# Mutating a minibinder against a KANL3/Tex30 hydrolase-like protein

The target is a KANL3/Tex30 alpha/beta hydrolase-like domain-containing protein from Pseudomonadota.

Target sequence: MPNETPTLMDGPPNGWRLLLAHGAGAPMDSDWMTDVARGLADGGVRVIRFEFPYMAARRADGRRRPPDREAVLLDTWRHMIAAHGPAERVVIGGKSMGGRMASLVADAESTRGLLCLGYPFHPPGKPERTRTAHLAALRTPALFCQGTRDPMGGPDAVAAATLAPGIRLCWLEDGDHGFKPRKASGRTHAQAIAEAVAASLAFIRDPTGART

Starting minibinder: GKEEQEKEETEQFNATAKQLEKSSEAKKVDNAIGIIGYEMEAFDVKDPKIVKKYKELKELFEDNEENPEVLKEIKEELLKVLKLVLEEVKKVFK

The two are predicted to dock like this:
């Protein structure tokens, strides 16, 4: 198994540590990933972005690939947690698929927290195929930032799910899967990203809310 | 009198029901736009004709969210775009 997982690091070396995974179609250095990572880093978080093997391969040769099998994605998560641990001092999370894979290892790895940015509650167009069974018993504190117009998980999908009490929601009003609001909303994409970053900073600093 | 009040209430109900129907169709179109956009991003669909048509339909939707005849046209065109997008996605799995 090659140990060359592409990685970018932002923020102070002594900051609260976040491992941040990309979604299915965009690399770790997309504009969206960069805006979120830098916003968190400006708030004092040590943000560690990385790429799953299929995306690293695409970066190397430019060829489109489907996402890796789940087992490979989960193994990548375990590798990154081990490399940047101890797990109890690290928040893990990501965009869409990346956050969902994090949610599948968070309890077993005993991570400090789980941050899901656009959690895909179901596949596109198939709301009955839920991806939430493990979230009912999740012990890891979590923040889910969701757009209210996300076709993979809006308010109806969330209301229908059984979510553990340690999962908190941050709704991005009028936001789609990438938190982008419509022109008519009067909100900008930058405003929505800033709201998600602010909620994420507060969460990362105090995942249980116990210090209040 | 009573007859005028009942007529006004019926007209208000019919107008409100029609407005709710329009909103439901706009939600359906918006959801389809989101689904297509997700598939294009997830599988890196970059065909310029597909990208251009998708963007045009999204802009047309945003300017016409309350126009049922335009929404009907957008819906039909989005299904054509979705078919093309799914054909491109199949190429990724070869």
């Amino acid at each position: 198994m090659p140990n060359e997982t592409p990685t970018l690091m932002d923020g102070p070396p002594n900051g609260w540590r976040l491992l941040l995974a990309h979604g299915a179609g965009a690399p770790m250095d997309s504009d969206w990933m960069t805006d979120v990572a830098r916003g968190l880093a400006d708030g004092g978080v040590r943000v560690i972005r990385f790429e799953f093997p299929y995306m690293a391969a695409r970066r190397a040769d430019g060829r489109r690939r489907p996402p890796d099998r789940e087992a490979v994605l989960l193994d990548t998560w375990r590798h990154m947690i081990a490399a940047h641990g101890p797990a109890e001092r690290v928040v893990i999370g990501g965009k869409s698929m990346g956050g969902r894979m994090a949610s599948l290892v968070a309890d077993a790895e005993s991570t400090r927290g789980l941050l899901c940015l656009g959690y895909p509650f179901h596949p596109p167009g198939k709301p009955e195929r839920t991806r939430t069974a493990h979230l009912a018993a999740l012990r890891t504190p979590a923040l889910f930032c969701q757009g209210t117009r996300d076709p993979m998980g809006g308010p109806d999908a969330v209301a229908a799910a059984t979510l553990a009490p340690g999962i908190r929601l941050c709704w991005l009003e009028d936001g789609d899967h990438g938190f982008k609001p419509r022109k008519a909303s009067g909100r900008t994409h930058a405003q929505a990203i800033a709201e998600a970053v602010a909620a994420s900073l507060a969460f990362i600093r105090d995942p249980t809310g116990a210090r209040t | 009198g009573k007859e005028e009040q009942e007529k006004e209430e019926t007209e208000q109900f019919n107008a409100t029901a029609k407005q709710l129907e329009k909103s439901s169709e706009a939600k359906k179109v918006d959801n389809a736009i989101g689904i297509i956009g997700y598939e294009m991003e997830a599988f890196d669909v970059k065909d310029p004709k597909i990208v251009k048509k998708y963007k045009e339909l999204k802009e047309l939707f945003e300017d016409n969210e309350e126009n049922p005849e335009v929404l009907k046209e957008i819906k039909e065109e989005l299904l054509k775009v979705l078919k093309l997008v799914l054909e491109e996605v199949k190429k990724v799995f070869k």

Every structure here is computed rather than measured, as is every gain, loss or tie in binding.

## Tryptophan in place of Tyr38

Once tryptophan replaces the binder's Tyr38, the predicted interaction with the target is severely undermined. Tyr38, on helix 2, rests against the target's Pro124, Met152 and His177. Tryptophan keeps the proline and methionine but loses the histidine, and the binder's Asp44 drops its backbone hydrogen bond to the target's Arg64. The larger ring probably fits this pocket less well, so the starting design remains the incumbent.

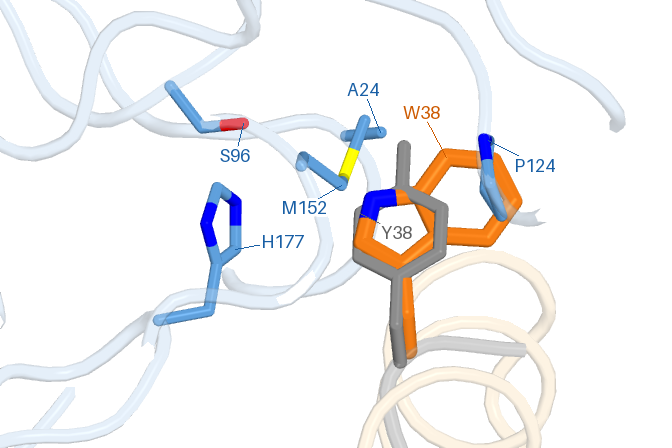
Tryptophan (new side chain, orange) in place of Tyr38 (old side chain, gray), with the target's Pro124, Met152 and His177 in blue. Each close-up shows one of several predicted models, with close polar atoms joined by dashes; the description keeps to bonds found in a majority of the models.

## Glutamine in place of Glu62, lysine in place of Glu65, methionine in place of Lys91

Here is the call for Gln62, Lys65 and Met91 together: predicted binding is sharply down. In the incumbent, Glu62 on helix 3 and Lys91 on helix 4 only graze the target's Lys183 and Arg64, respectively, while Glu65, in a loop, forms a salt bridge with its Arg182. The mutant cannot be placed reliably on the target. Turning that bridge into a pair of positive charges is a plausible cause, though no mutation is tested alone.

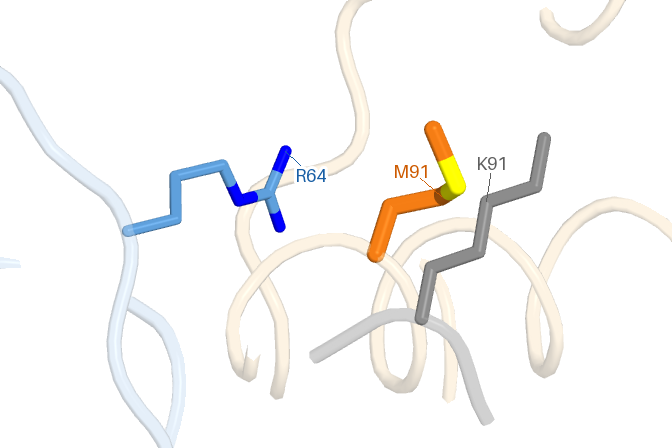
Methionine in place of Lys91, with the target's Arg64.

## Glutamine in place of Asp30 and Glu41, tyrosine in place of Glu65

Should the binder carry Gln30, Gln41 and Tyr65, its affinity is expected to fall steeply. The original acids form salt bridges with the target: Asp30 with Arg149, Glu41 with Lys95 and Glu65 with Arg182. With all of them neutralized, no trustworthy binding arrangement emerges. These charge pairs seem to matter as a group, but their individual shares are unknown.

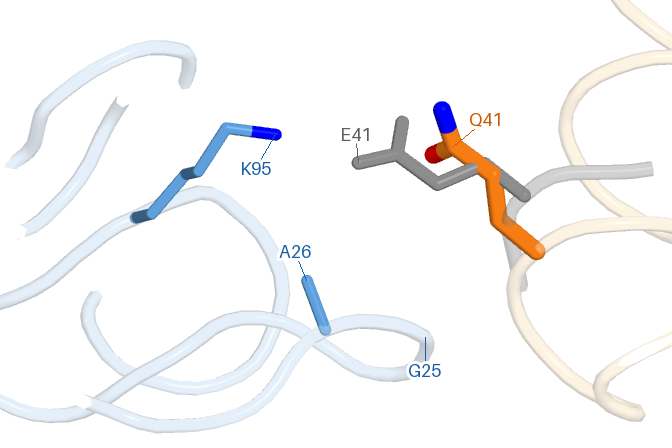
Glutamine in place of Glu41, with the target's Gly25, Ala26 and Lys95.

## Tryptophan in place of Asp30 and Gly34, lysine in place of Asn31

For the mutant with Trp30, Lys31 and Trp34, all on helix 2, modelled binding is weaker than the incumbent's. Trp30 leans on the target's Arg149 where aspartate made a salt bridge. Asn31 and Gly34 both brushed the target's Pro151; now Lys31 finds no lasting partner, while Trp34 reaches the target's Pro151, Asp176 and His177.

The binder shifts, gaining contacts with the target's Arg58 and Pro67 but losing the Glu41 salt bridge, the Asp44 backbone hydrogen bond and Tyr38's touch on the target's His177. The added bulk may be displacing a better arrangement.

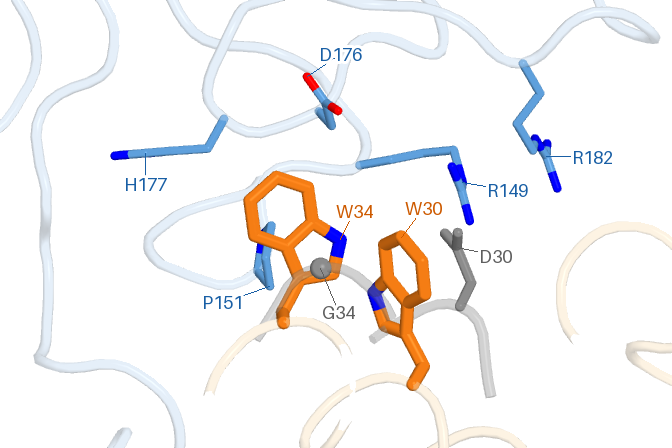
Tryptophan in place of Gly34 and Asp30, with the target's Arg149, Pro151, Asp176 and His177.

## Leucine in place of Ala42

Taken on its own, leucine in place of Ala42 is predicted to disfavor binding. This helix 2 alanine just skims the target's Ala24 and Gly25, whereas leucine presses against its Ala24 and Pro67. The binder's Ile35 also gains the target's Pro151, but its Asp63 loses a salt bridge to the target's Lys183. The extra packing may not repay that loss.

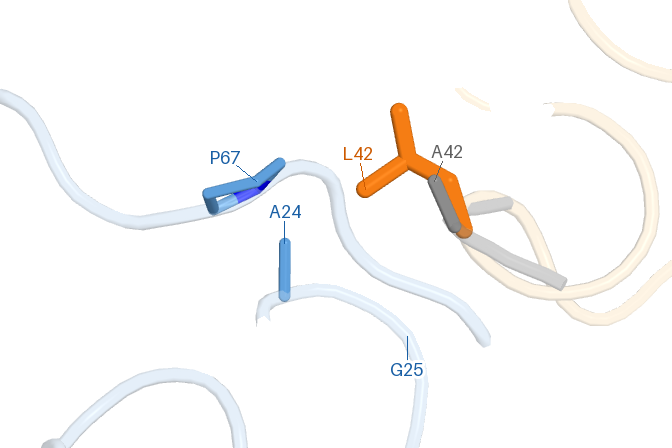
Leucine in place of Ala42, with the target's Ala24, Gly25 and Pro67.

## Phenylalanine in place of Ile35

With phenylalanine in place of Ile35, the computed interaction is greatly weakened. Either side chain meets the target's Pro124 from helix 2, so the differences lie elsewhere. The binder's Phe43 gains the target's Pro67, and its Lys58 leaves the target's like-charged Lys180 to pair with Asp176. However, the salt bridges from the binder's Asp30 and Asp63 both vanish. The ring may be changing how the whole binder sits.

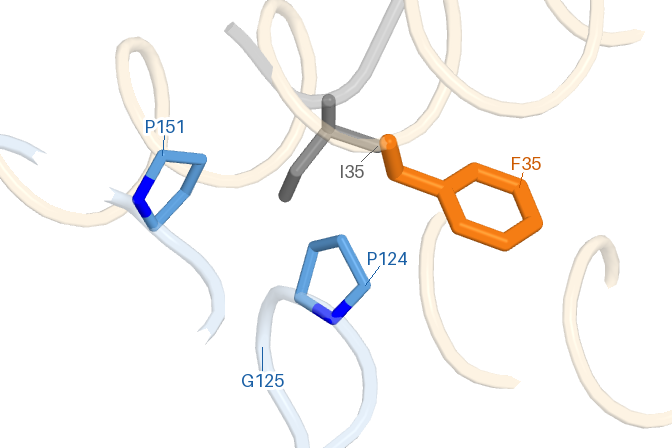
Phenylalanine in place of Ile35, with the target's Pro124, Gly125 and Pro151.

## Tyrosine in place of Lys91

The forecast for tyrosine in place of Lys91 is that binding is far down. The lysine's glancing contact with the target's Arg64 disappears, and tyrosine holds on to nothing in exchange. Next door, the binder's Val92 comes away from the target's Arg65 and Pro66, suggesting that the end of helix 4 is easily unseated.

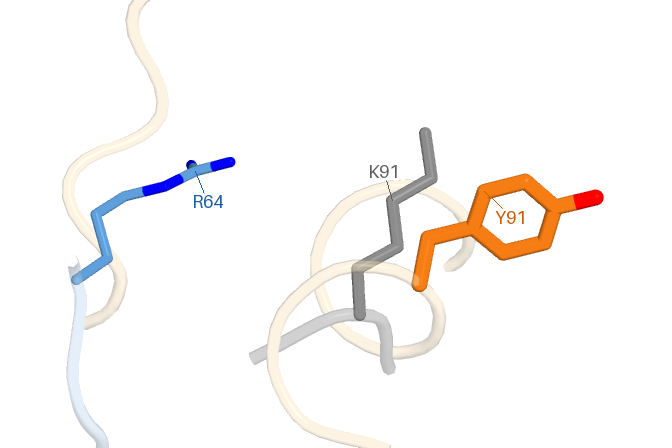
Tyrosine in place of Lys91, with the target's Arg64.

## Leucine in place of Ile35

Should the binder carry leucine in place of Ile35, its predicted affinity drops heavily. Leucine keeps the target's Pro124 and adds Pro151, so the contacts do not explain the result. Since phenylalanine also fares badly, the site may prefer isoleucine's particular shape, which branches close to the backbone.

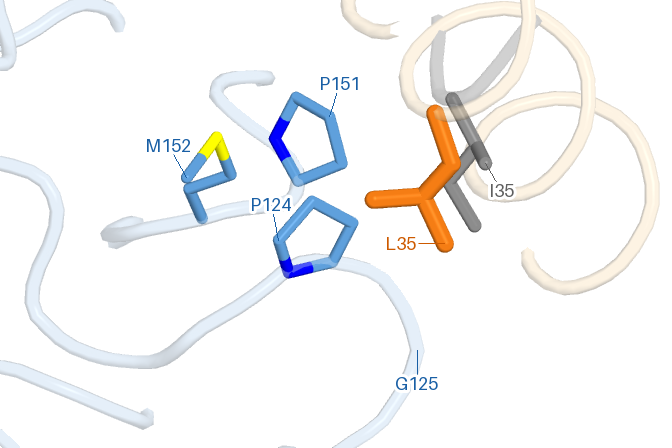
Leucine in place of Ile35, with the target's Pro124, Pro151 and Met152.

## Tyrosine in place of Phe93

Next is the mutant with tyrosine in place of Phe93, and its modelled binding is on par with the incumbent's. Both rings lie against the target's Pro66 from helix 4. Aromatic faces pair well with proline, and the extra hydroxyl seems to make little difference. Phe93 stays.

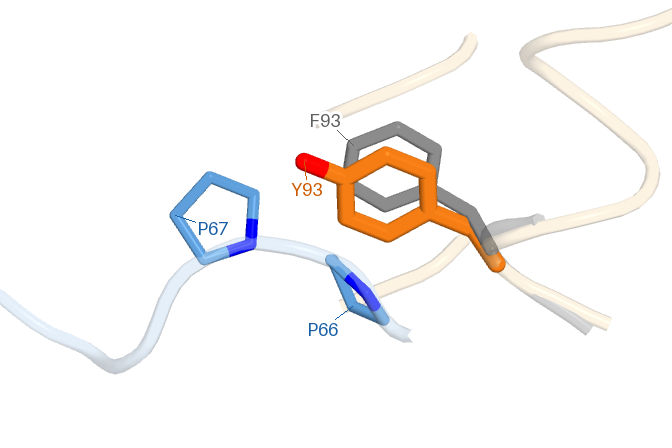
Tyrosine in place of Phe93, with the target's Pro66 and Pro67.

## Leucine in place of Asp44

By itself, leucine in place of Asp44 is predicted to favor binding strongly. In the loop after helix 2, both residues nestle against the target's Arg58 and Arg64 and hydrogen-bond to Arg64 through the backbone. The gains appear on helix 1: the binder's Gln5 hydrogen-bonds to the backbone of the target's Pro67, while Gln12 and Ala15 settle against the target's Pro123 and Lys126, respectively.

An acid looks natural beside arginines, but this aspartate makes no salt bridge. A neutral residue may sit more comfortably along their hydrocarbon stems. The Leu44 mutant becomes the incumbent.

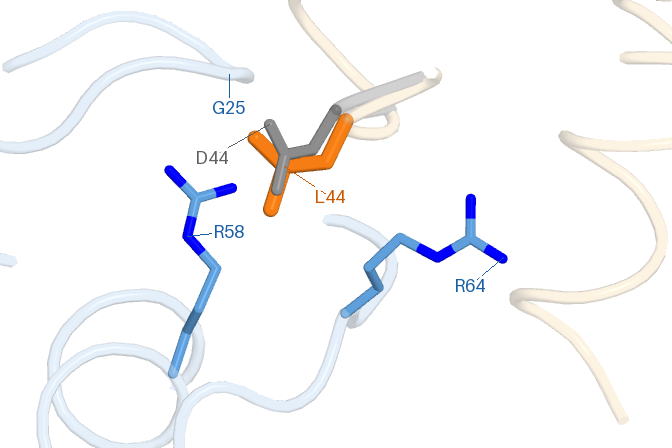
Leucine in place of Asp44, with the target's Gly25, Arg58 and Arg64.

## Glutamate in place of Gln12

Once glutamate replaces Gln12, the predicted interaction is badly undermined. Position 12 lets go of the target's Pro123, the new contacts of the binder's Gln5 and Ala15 disappear, and its Ile35 parts from the target's Pro151. The two side chains are nearly the same shape, so the likely problem is putting a charge against a nonpolar proline.

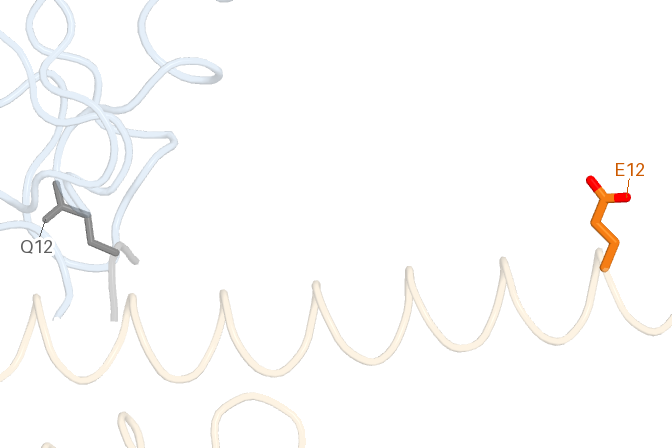
Glutamate in place of Gln12, with the old binder overlaid on the new pose and no target residue near enough to draw.

## Leucine in place of Ala42, alongside Leu44

Here is the call for leucine in place of Ala42 on this incumbent: computed binding is steeply down. Leucine turns alanine's light touch into firm contact with the target's Ala24, Gly25 and Pro67, but the binder's Val92 loses the target's Pro66. On both backgrounds, then, leucine's local gain comes with a loss elsewhere.

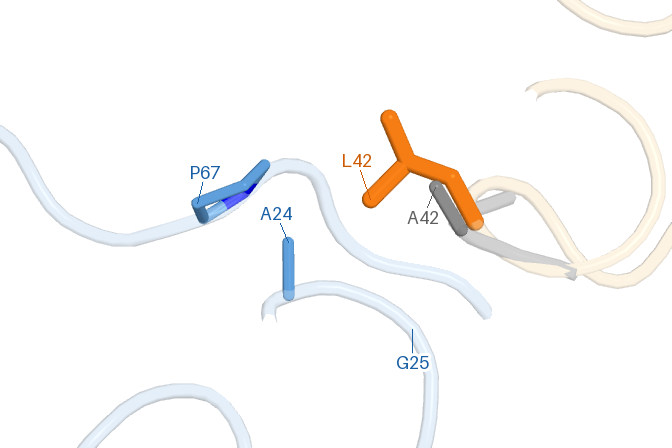
Leucine in place of Ala42 on the Leu44 background, with the target's Ala24, Gly25 and Pro67.

## Lysine in place of Ala42

If the binder carries lysine in place of Ala42, its affinity is expected to rise. Lysine reaches the target's Ala24 and Pro67, much as leucine does, but without costing other contacts. Its unbranched, flexible chain may fit where a forked one crowds, leaving the charged tip free to face water. Lys42 joins the incumbent.

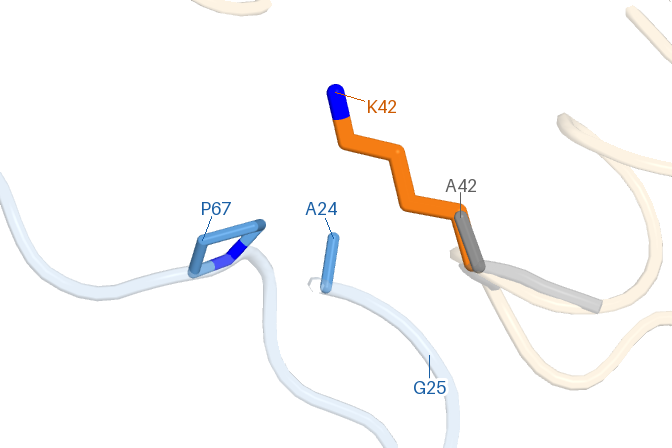
Lysine in place of Ala42, with the target's Ala24, Gly25 and Pro67.

## Threonine in place of Lys28, arginine in place of Asn31, lysine in place of Glu66

The mutant assessed here combines Thr28, Arg31 and Lys66, and its predicted binding is stronger than the incumbent's. Positions 28, on helix 2, and 66, in a loop, have no persistent target partner before or after. Arg31 lies against the target's Pro151, as Asn31 does in the incumbent. The contacts leave the gain unexplained, and no single mutation can take credit. All three are carried forward.

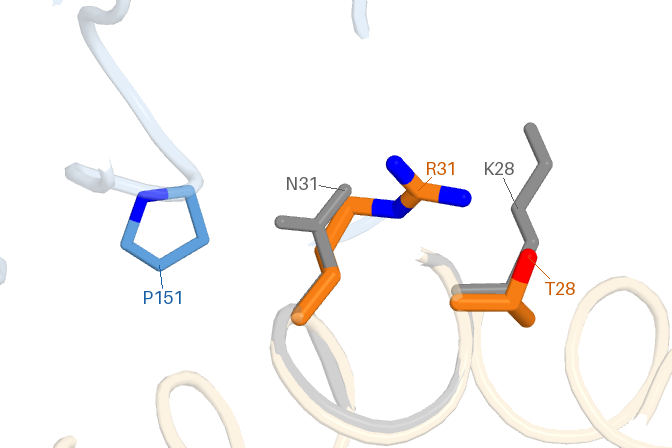
Arginine in place of Asn31 and threonine in place of Lys28, with the target's Pro151.

## Glutamine in place of Leu44

Taken alone, glutamine in place of Leu44 appears binding-neutral in the prediction. It keeps leucine's contacts with the target's Arg58 and Arg64 and adds a hydrogen bond to Arg58. Since a polar residue does about as well, leucine's advantage over aspartate may owe more to losing the negative charge than to being greasy. Leu44 stays.

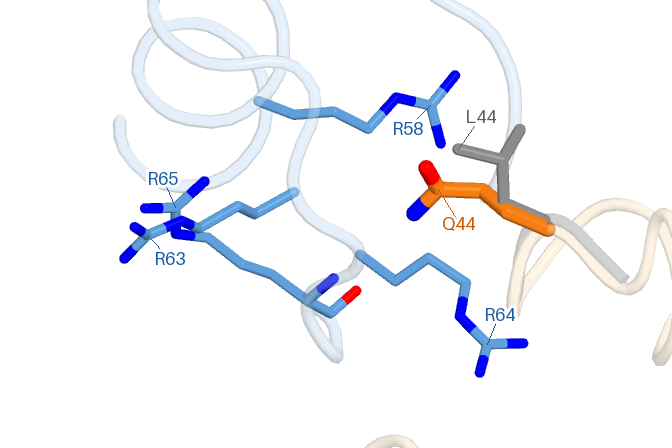
Glutamine in place of Leu44, with the target's Arg58 and Arg64.

## What the target wants

The best design carries Thr28, Arg31, Lys42, Leu44 and Lys66. It is predicted to bind far better than the start, with a confidently modelled interface.

Final minibinder: GKEEQEKEETEQFNATAKQLEKSSEAKTVDRAIGIIGYEMEKFLVKDPKIVKKYKELKELFEDNEKNPEVLKEIKEELLKVLKLVLEEVKKVFK

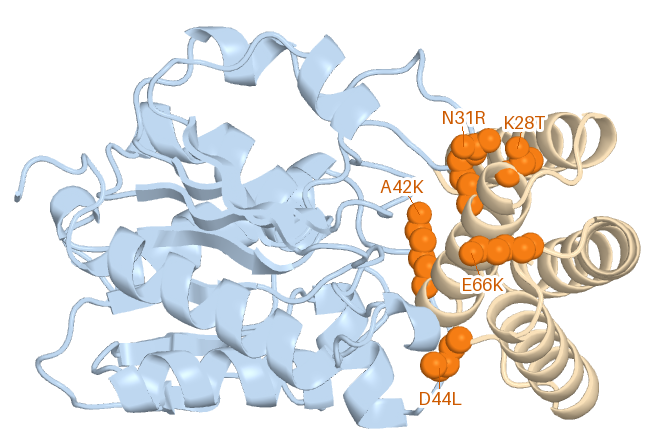
The final complex, with the target pale blue, the binder pale orange and side chains that differ from the start as orange spheres.

The predictions favor close-fitting side chains against the target's proline-rich loops. On the binder, that means Ile35 against Pro124 and Pro151, Tyr38 against Pro124, Met152 and His177, and lysine at 42 against Ala24 and Pro67. Position 93 takes phenylalanine or tyrosine against the target's Pro66, and neutral Gln12 suits its Pro123. Position 44 does well with uncharged leucine or glutamine, despite the target arginines beside it.

The modelled interface also pairs binder acids with the target's positive residues: Glu11 with Lys126, Asp30 with Arg149, Glu41 with Lys95, Asp63 with Lys183, Glu65 with Arg182 and Glu88 with Arg64.

The predictions argue against removing several of these acids at once, placing an acid at 12 or 44, swapping Ile35 for leucine or phenylalanine, or using tryptophan at 38, leucine at 42 or tyrosine at 91. Extra local contact often accompanies weaker predicted binding here, so the favored side chains are those that fit while leaving the rest of the interface seated.